The target was a DNA methyltransferase from the Terrabacteria group, possibly a single domain of it.

Target sequence: MDRALAARMLEVVQDIPPGRVATYGDVAARAGSASPRFAGWVLAHLSDETTPWHRVIRADGRLVAALREEQSRRLRTEGVPVDDGRVDLAHYRLRE

Starting nanobody (VHH), numbered sequentially along the chain: QVQLQESGGGLVQAGGSLRLSCAAAGRTSGILVMGWFRQAPGKEREFVGTMLLDNDFTYYADSVKGRFIISRDNAKNTVYLQMNSLKPEDTAVYYCAAREGIISAVKPKIYWGQGTQVTVSS

All structures and binding effects here were computed rather than measured, and may be mistaken.

## Candidate 1

Once the binder had D to S at position 54, G to P at 101 and I to V at 102, the predicted interaction was severely undermined relative to the starting baseline. D54 in CDR2 had formed a salt bridge with target R58, while in CDR3, G101 had grazed target L67 and I102 had packed against target L43, A44, W53 and L67. Serine removed a charge, proline restricted the backbone and valine shortened a hydrophobic contact. No reliable pose emerged, and the three effects could not be separated.

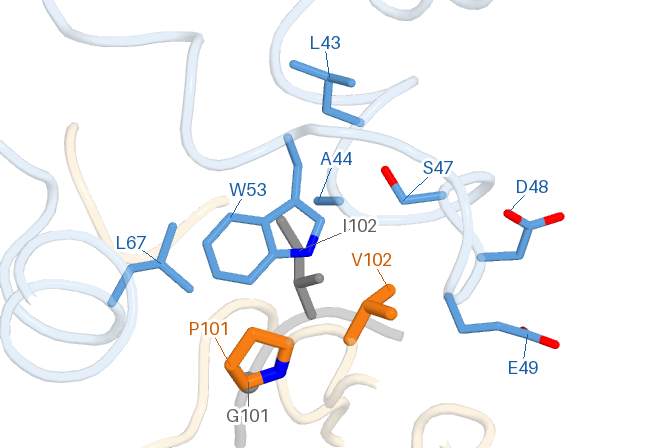
I to V at 102 and G to P at 101 near target A44, W53 and L67, with old side chains gray, new ones orange and target residues blue. These views use one predicted model apiece and draw its polar contacts as dashes; some don't hold up in repeat predictions, and the text doesn't count them.

## Candidate 2

G to Q at position 101 gave what was likely a much poorer binder than the baseline, with no dependable placement on the target. Glycine had only brushed target L67, so its value may have lain in its small size or the backbone shapes it allowed CDR3.

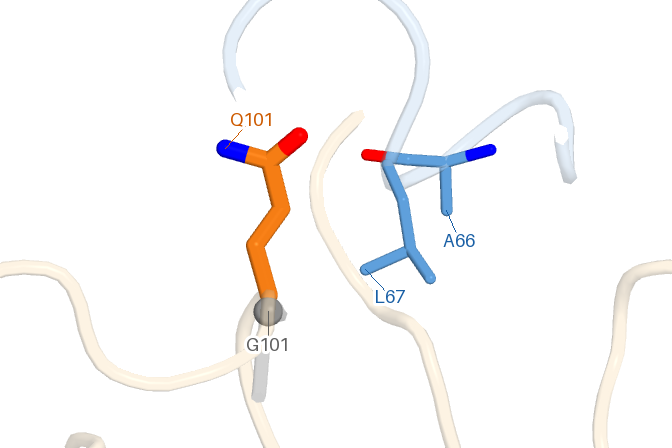
G to Q at 101, near target A66 and L67.

## Candidate 3

When the binder took on L to R at position 32, its predicted engagement was badly impaired. This CDR1 leucine had rested on target A44, A66 and L67. The arginine variant could not be docked convincingly, plausibly because that nonpolar patch offered nothing to offset a charge.

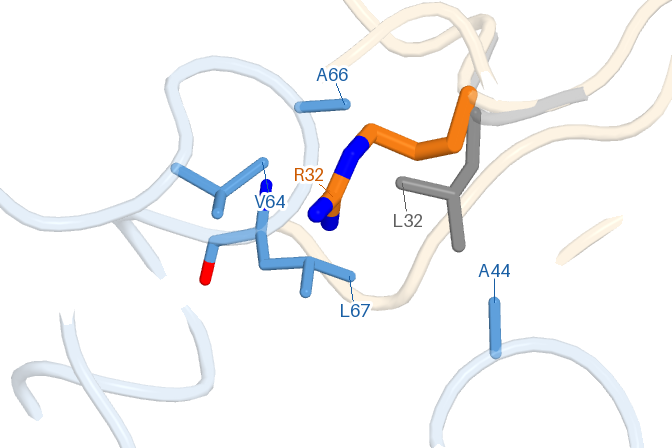
L to R at 32, overlaid on the earlier pose beside target A44, A66 and L67.

## Candidate 4

Once V to A was made at position 33 in CDR1, the modelled interaction was strengthened. Valine had packed against target H45, which alanine scarcely reached. Elsewhere, binder F47 gained contact with target W41 and binder Y59 with target F38, while binder D56 lost a backbone hydrogen bond to target R37. The smaller side chain may have let the aromatic surfaces settle together. This candidate became the baseline.

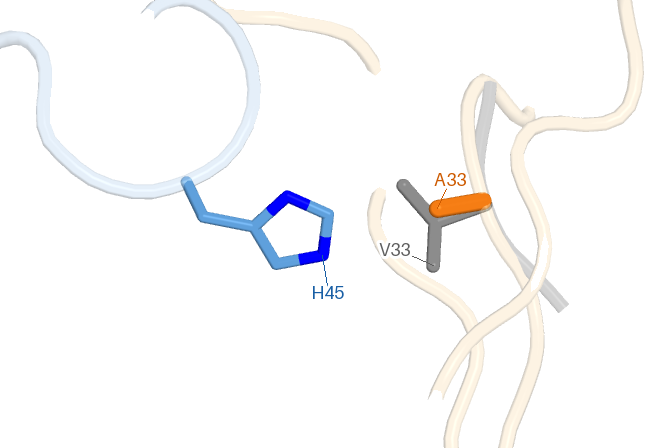
V to A at 33, beside target H45.

## Candidate 5

Y to L at position 59 in CDR2 likely made a far weaker binder than the new baseline. Tyrosine had lain against target M1, F38 and W41, whereas leucine yielded no trustworthy pose. Hydrophobicity alone apparently could not replace the broad ring.

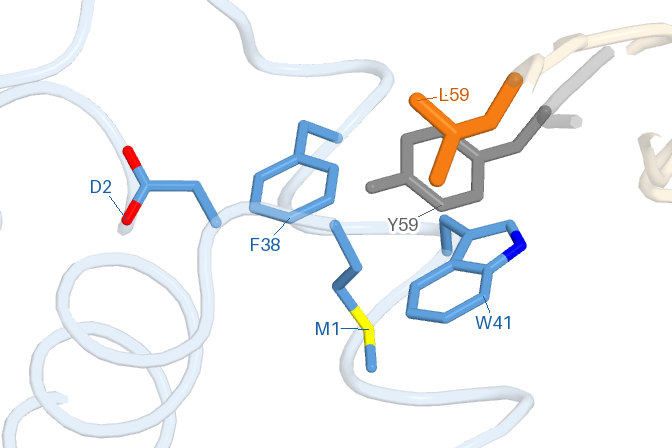
Y to L at 59, near target M1, F38 and W41.

## Candidate 6

With Y to K at position 59, engagement was expected to be greatly impaired, and the binding mode was unresolved. Lysine brought a flexible, charged chain to the same nonpolar surface. Together with the leucine result, this suggested that target F38 and W41 preferred an aromatic partner.

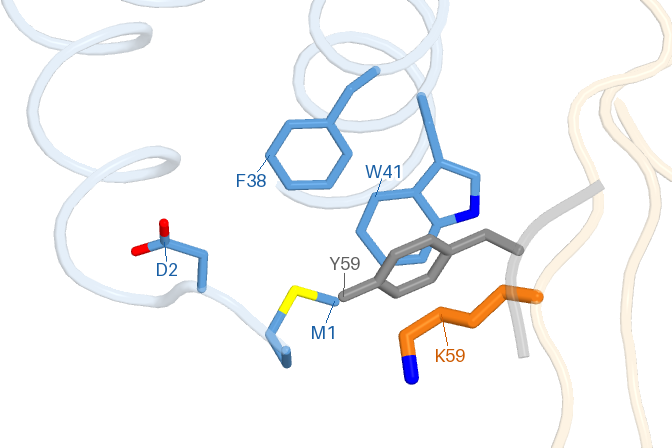
Y to K at 59, near target M1, F38 and W41.

## Candidate 7

Once I to F was made at position 102, the predicted interaction grew stronger. Isoleucine had touched target L43, A44, W53 and L67; phenylalanine kept W53 and reached S47 instead of the others. Its flat ring may have matched the tryptophan well enough to outweigh those losses. F102 joined A33 in the baseline.

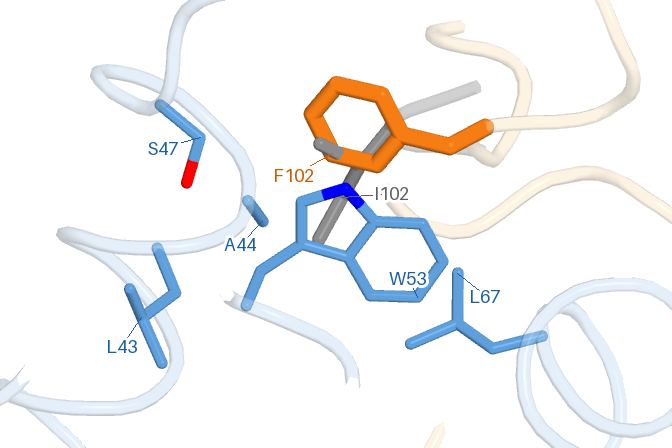
I to F at 102, among target L43, A44, S47, W53 and L67.

## Candidate 8

G to S at position 30, I to T at 31 and F to V at 57 together gave a likely much poorer binder, lacking a credible pose. The two CDR1 residues had only skimmed target A66, but F57 in CDR2 had packed against target R37, F38 and W41. Losing that ring was a plausible cause, though it was never tested alone.

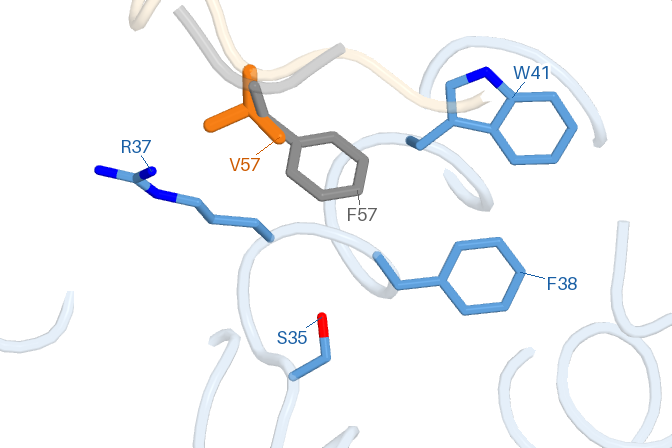
F to V at 57, near target R37, F38 and W41.

## Candidate 9

When the binder took on G to F at position 30, L to W at 32 and T to Y at 50, its computed engagement fell sharply and its placement became uncertain. G30 had lightly touched target A66, L32 had covered target A44, A66 and L67, and T50 in CDR2 had hydrogen-bonded to target W41 and H45. The large rings may have crowded the interface or broken those bonds, but none could be blamed individually.

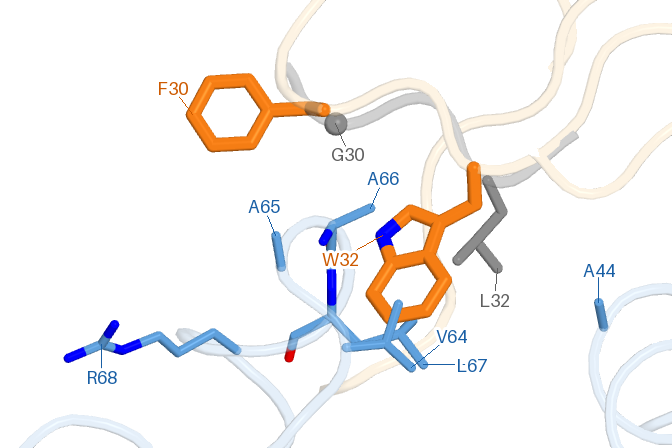
L to W at 32 and G to F at 30, overlaid on the earlier pose near target A44, A66 and L67.

## Candidate 10

Once N to E was made at position 55 in CDR2, the predicted interaction was heavily undermined, leaving no reliable pose. Asparagine had packed against target R37. An acid beside an arginine might have seemed attractive, and the contacts did not explain the loss.

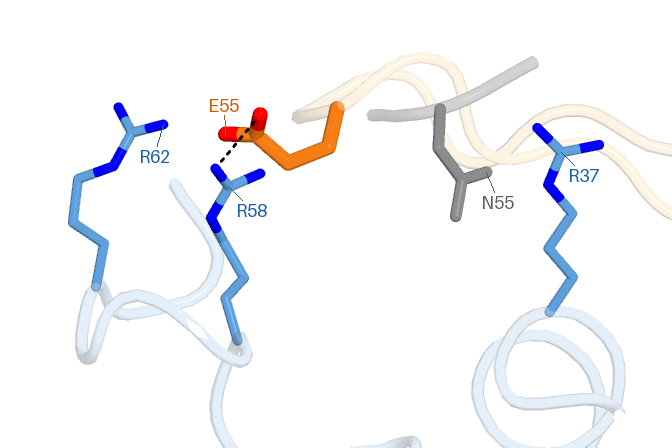
N to E at 55, near target R37, R58 and R62.

## Candidate 11

L to N at position 52 in CDR2 likely produced a far poorer binder, which found no convincing fit. Leucine had covered target G40 and W41, where glycine's lack of a side chain leaves the helix open to close packing. A polar amide probably shed its water there with little in return.

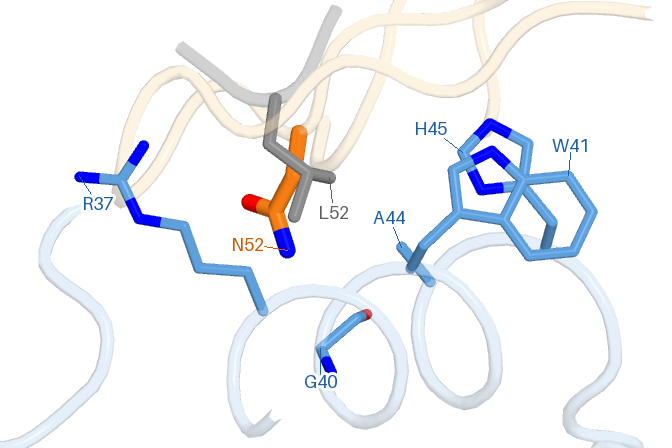
L to N at 52, near target G40 and W41.

## Candidate 12

With D to E at position 54, engagement was expected to be preserved. Glutamate kept the packing on target V64 but lost the salt bridge to target R58, suggesting that this bridge was not essential. The baseline stayed unchanged.

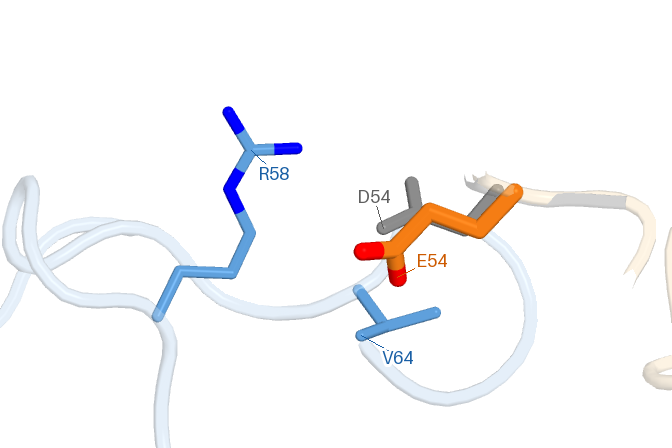
D to E at 54, beside target R58 and V64.

## Candidate 13

Once L to Y was made at position 52, the modelled interaction was greatly weakened and no pose could be trusted. Tyrosine may have been too bulky for leucine's place against target G40 and W41. With the asparagine result, this pointed to a need for both moderate size and nonpolar character.

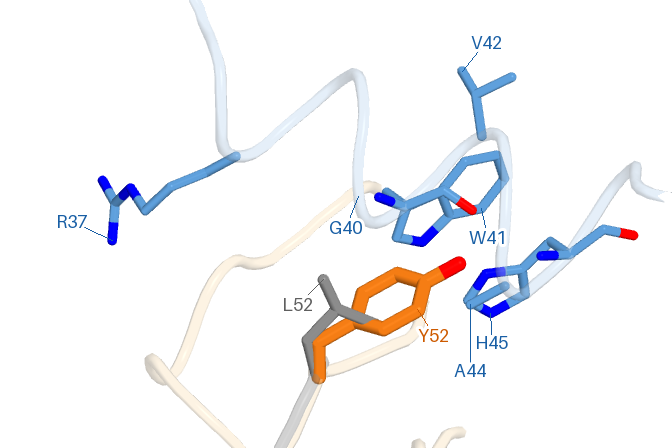
L to Y at 52, overlaid on the earlier pose near target G40 and W41.

## Candidate 14

L to I at position 52, D to L at 56 and Y to G at 59 made a likely much weaker binder, with no clear docking. Binder D56 had held no lasting contact, and isoleucine shifted the branch point facing target G40 and W41. Glycine removed the ring from target F38 and W41, which, given the earlier substitutions at 59, might have been enough on its own.

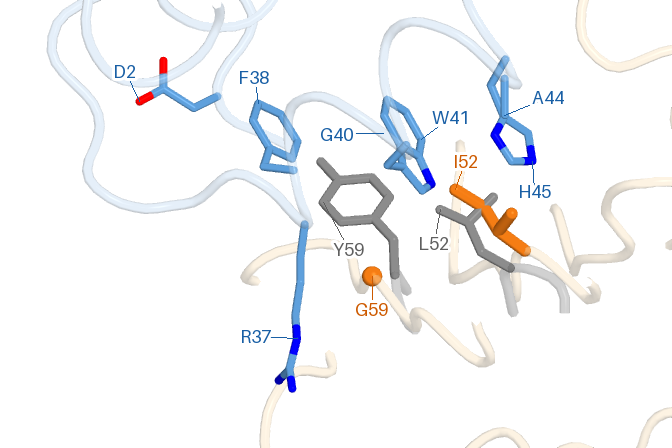
L to I at 52 and Y to G at 59, near target F38, G40 and W41.

## Candidate 15

When the binder took on G to L at position 30, its predicted engagement was essentially unchanged. Like glycine, leucine only grazed target A66, so the added bulk apparently found little to cover at the rim. It was not carried forward.

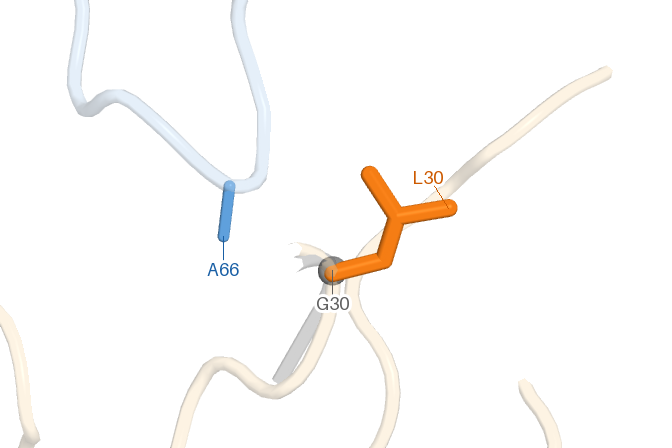
G to L at 30, near target A66.

## Candidate 16

Once L to N at position 52, R to I at 99 and F to I at 102 were made, the predicted interaction was severely undermined, with no dependable pose. R99 in CDR3 had hydrogen-bonded to the backbone of target A44 and H45, which isoleucine's side chain could not do. The ring against target S47 and W53 also went. Since asparagine at 52 had already been damaging alone, the importance of R99 remained unclear.

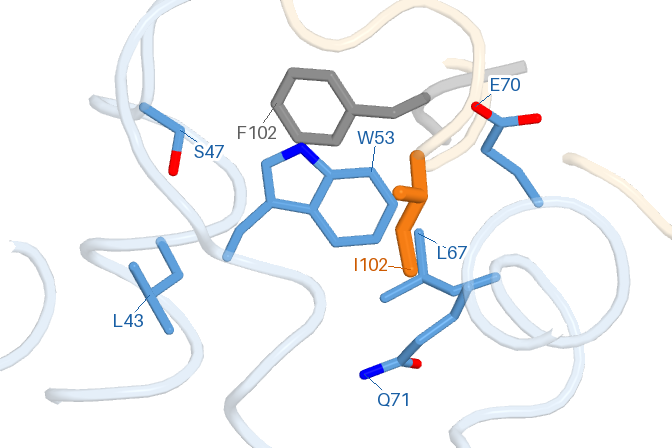
F to I at 102, overlaid on the earlier pose near target S47, W53 and L67.

## Candidate 17

G to R at position 30, I to T at 31 and D to E at 54 gave a likely better binder than the baseline. Positions 30 and 31 still only brushed target A66, though arginine now also approached target E69, perhaps adding a weak charge attraction. E54 packed on target V64 and this time kept the salt bridge to target R58. Glutamate alone had made little difference, so the gain could be assigned only to the combination, which was kept.

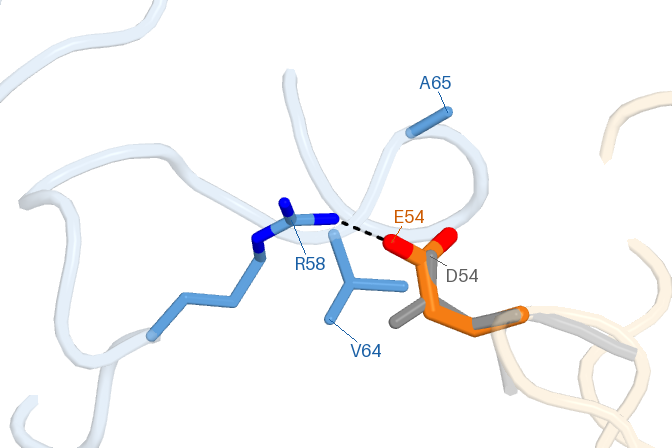
D to E at 54, near target R58, V64 and A65.

## Final design and the target's preferences

The best design overall carried R30, T31, A33, E54 and F102. It was predicted to bind far better than the start, with a confidently modelled interface.

Final sequence: QVQLQESGGGLVQAGGSLRLSCAAAGRTSRTLAMGWFRQAPGKEREFVGTMLLENDFTYYADSVKGRFIISRDNAKNTVYLQMNSLKPEDTAVYYCAAREGFISAVKPKIYWGQGTQVTVSS

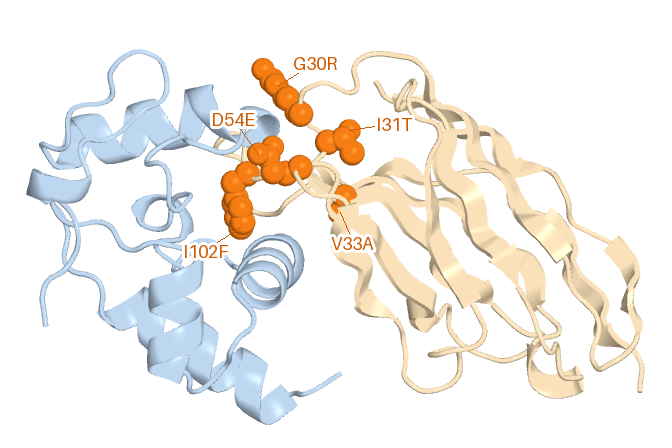
The final complex, with the target pale blue, the binder pale orange and side chains that differ from the start as orange spheres.

The predictions favored a largely nonpolar face centered on target W41, formed by binder F47, L52, F57 and Y59. Single substitutions supported leucine at 52, an aromatic ring at 59, phenylalanine at 102 against target W53, and a small residue at 33. They also supported keeping binder L32 against target A44 and L67, N55 against target R37, and glycine at 101.

The modelled polar links ran from binder T50 to target W41 and H45, from binder R99 to the backbone of target A44 and H45, and from an acid at 54 to target R58, although their individual worth was less certain. Rim position 30 accepted varied side chains. The predictions argued against positive charge at 32, glutamate at 55, a polar or oversized residue at 52, glutamine at 101, and loss of the ring at 59.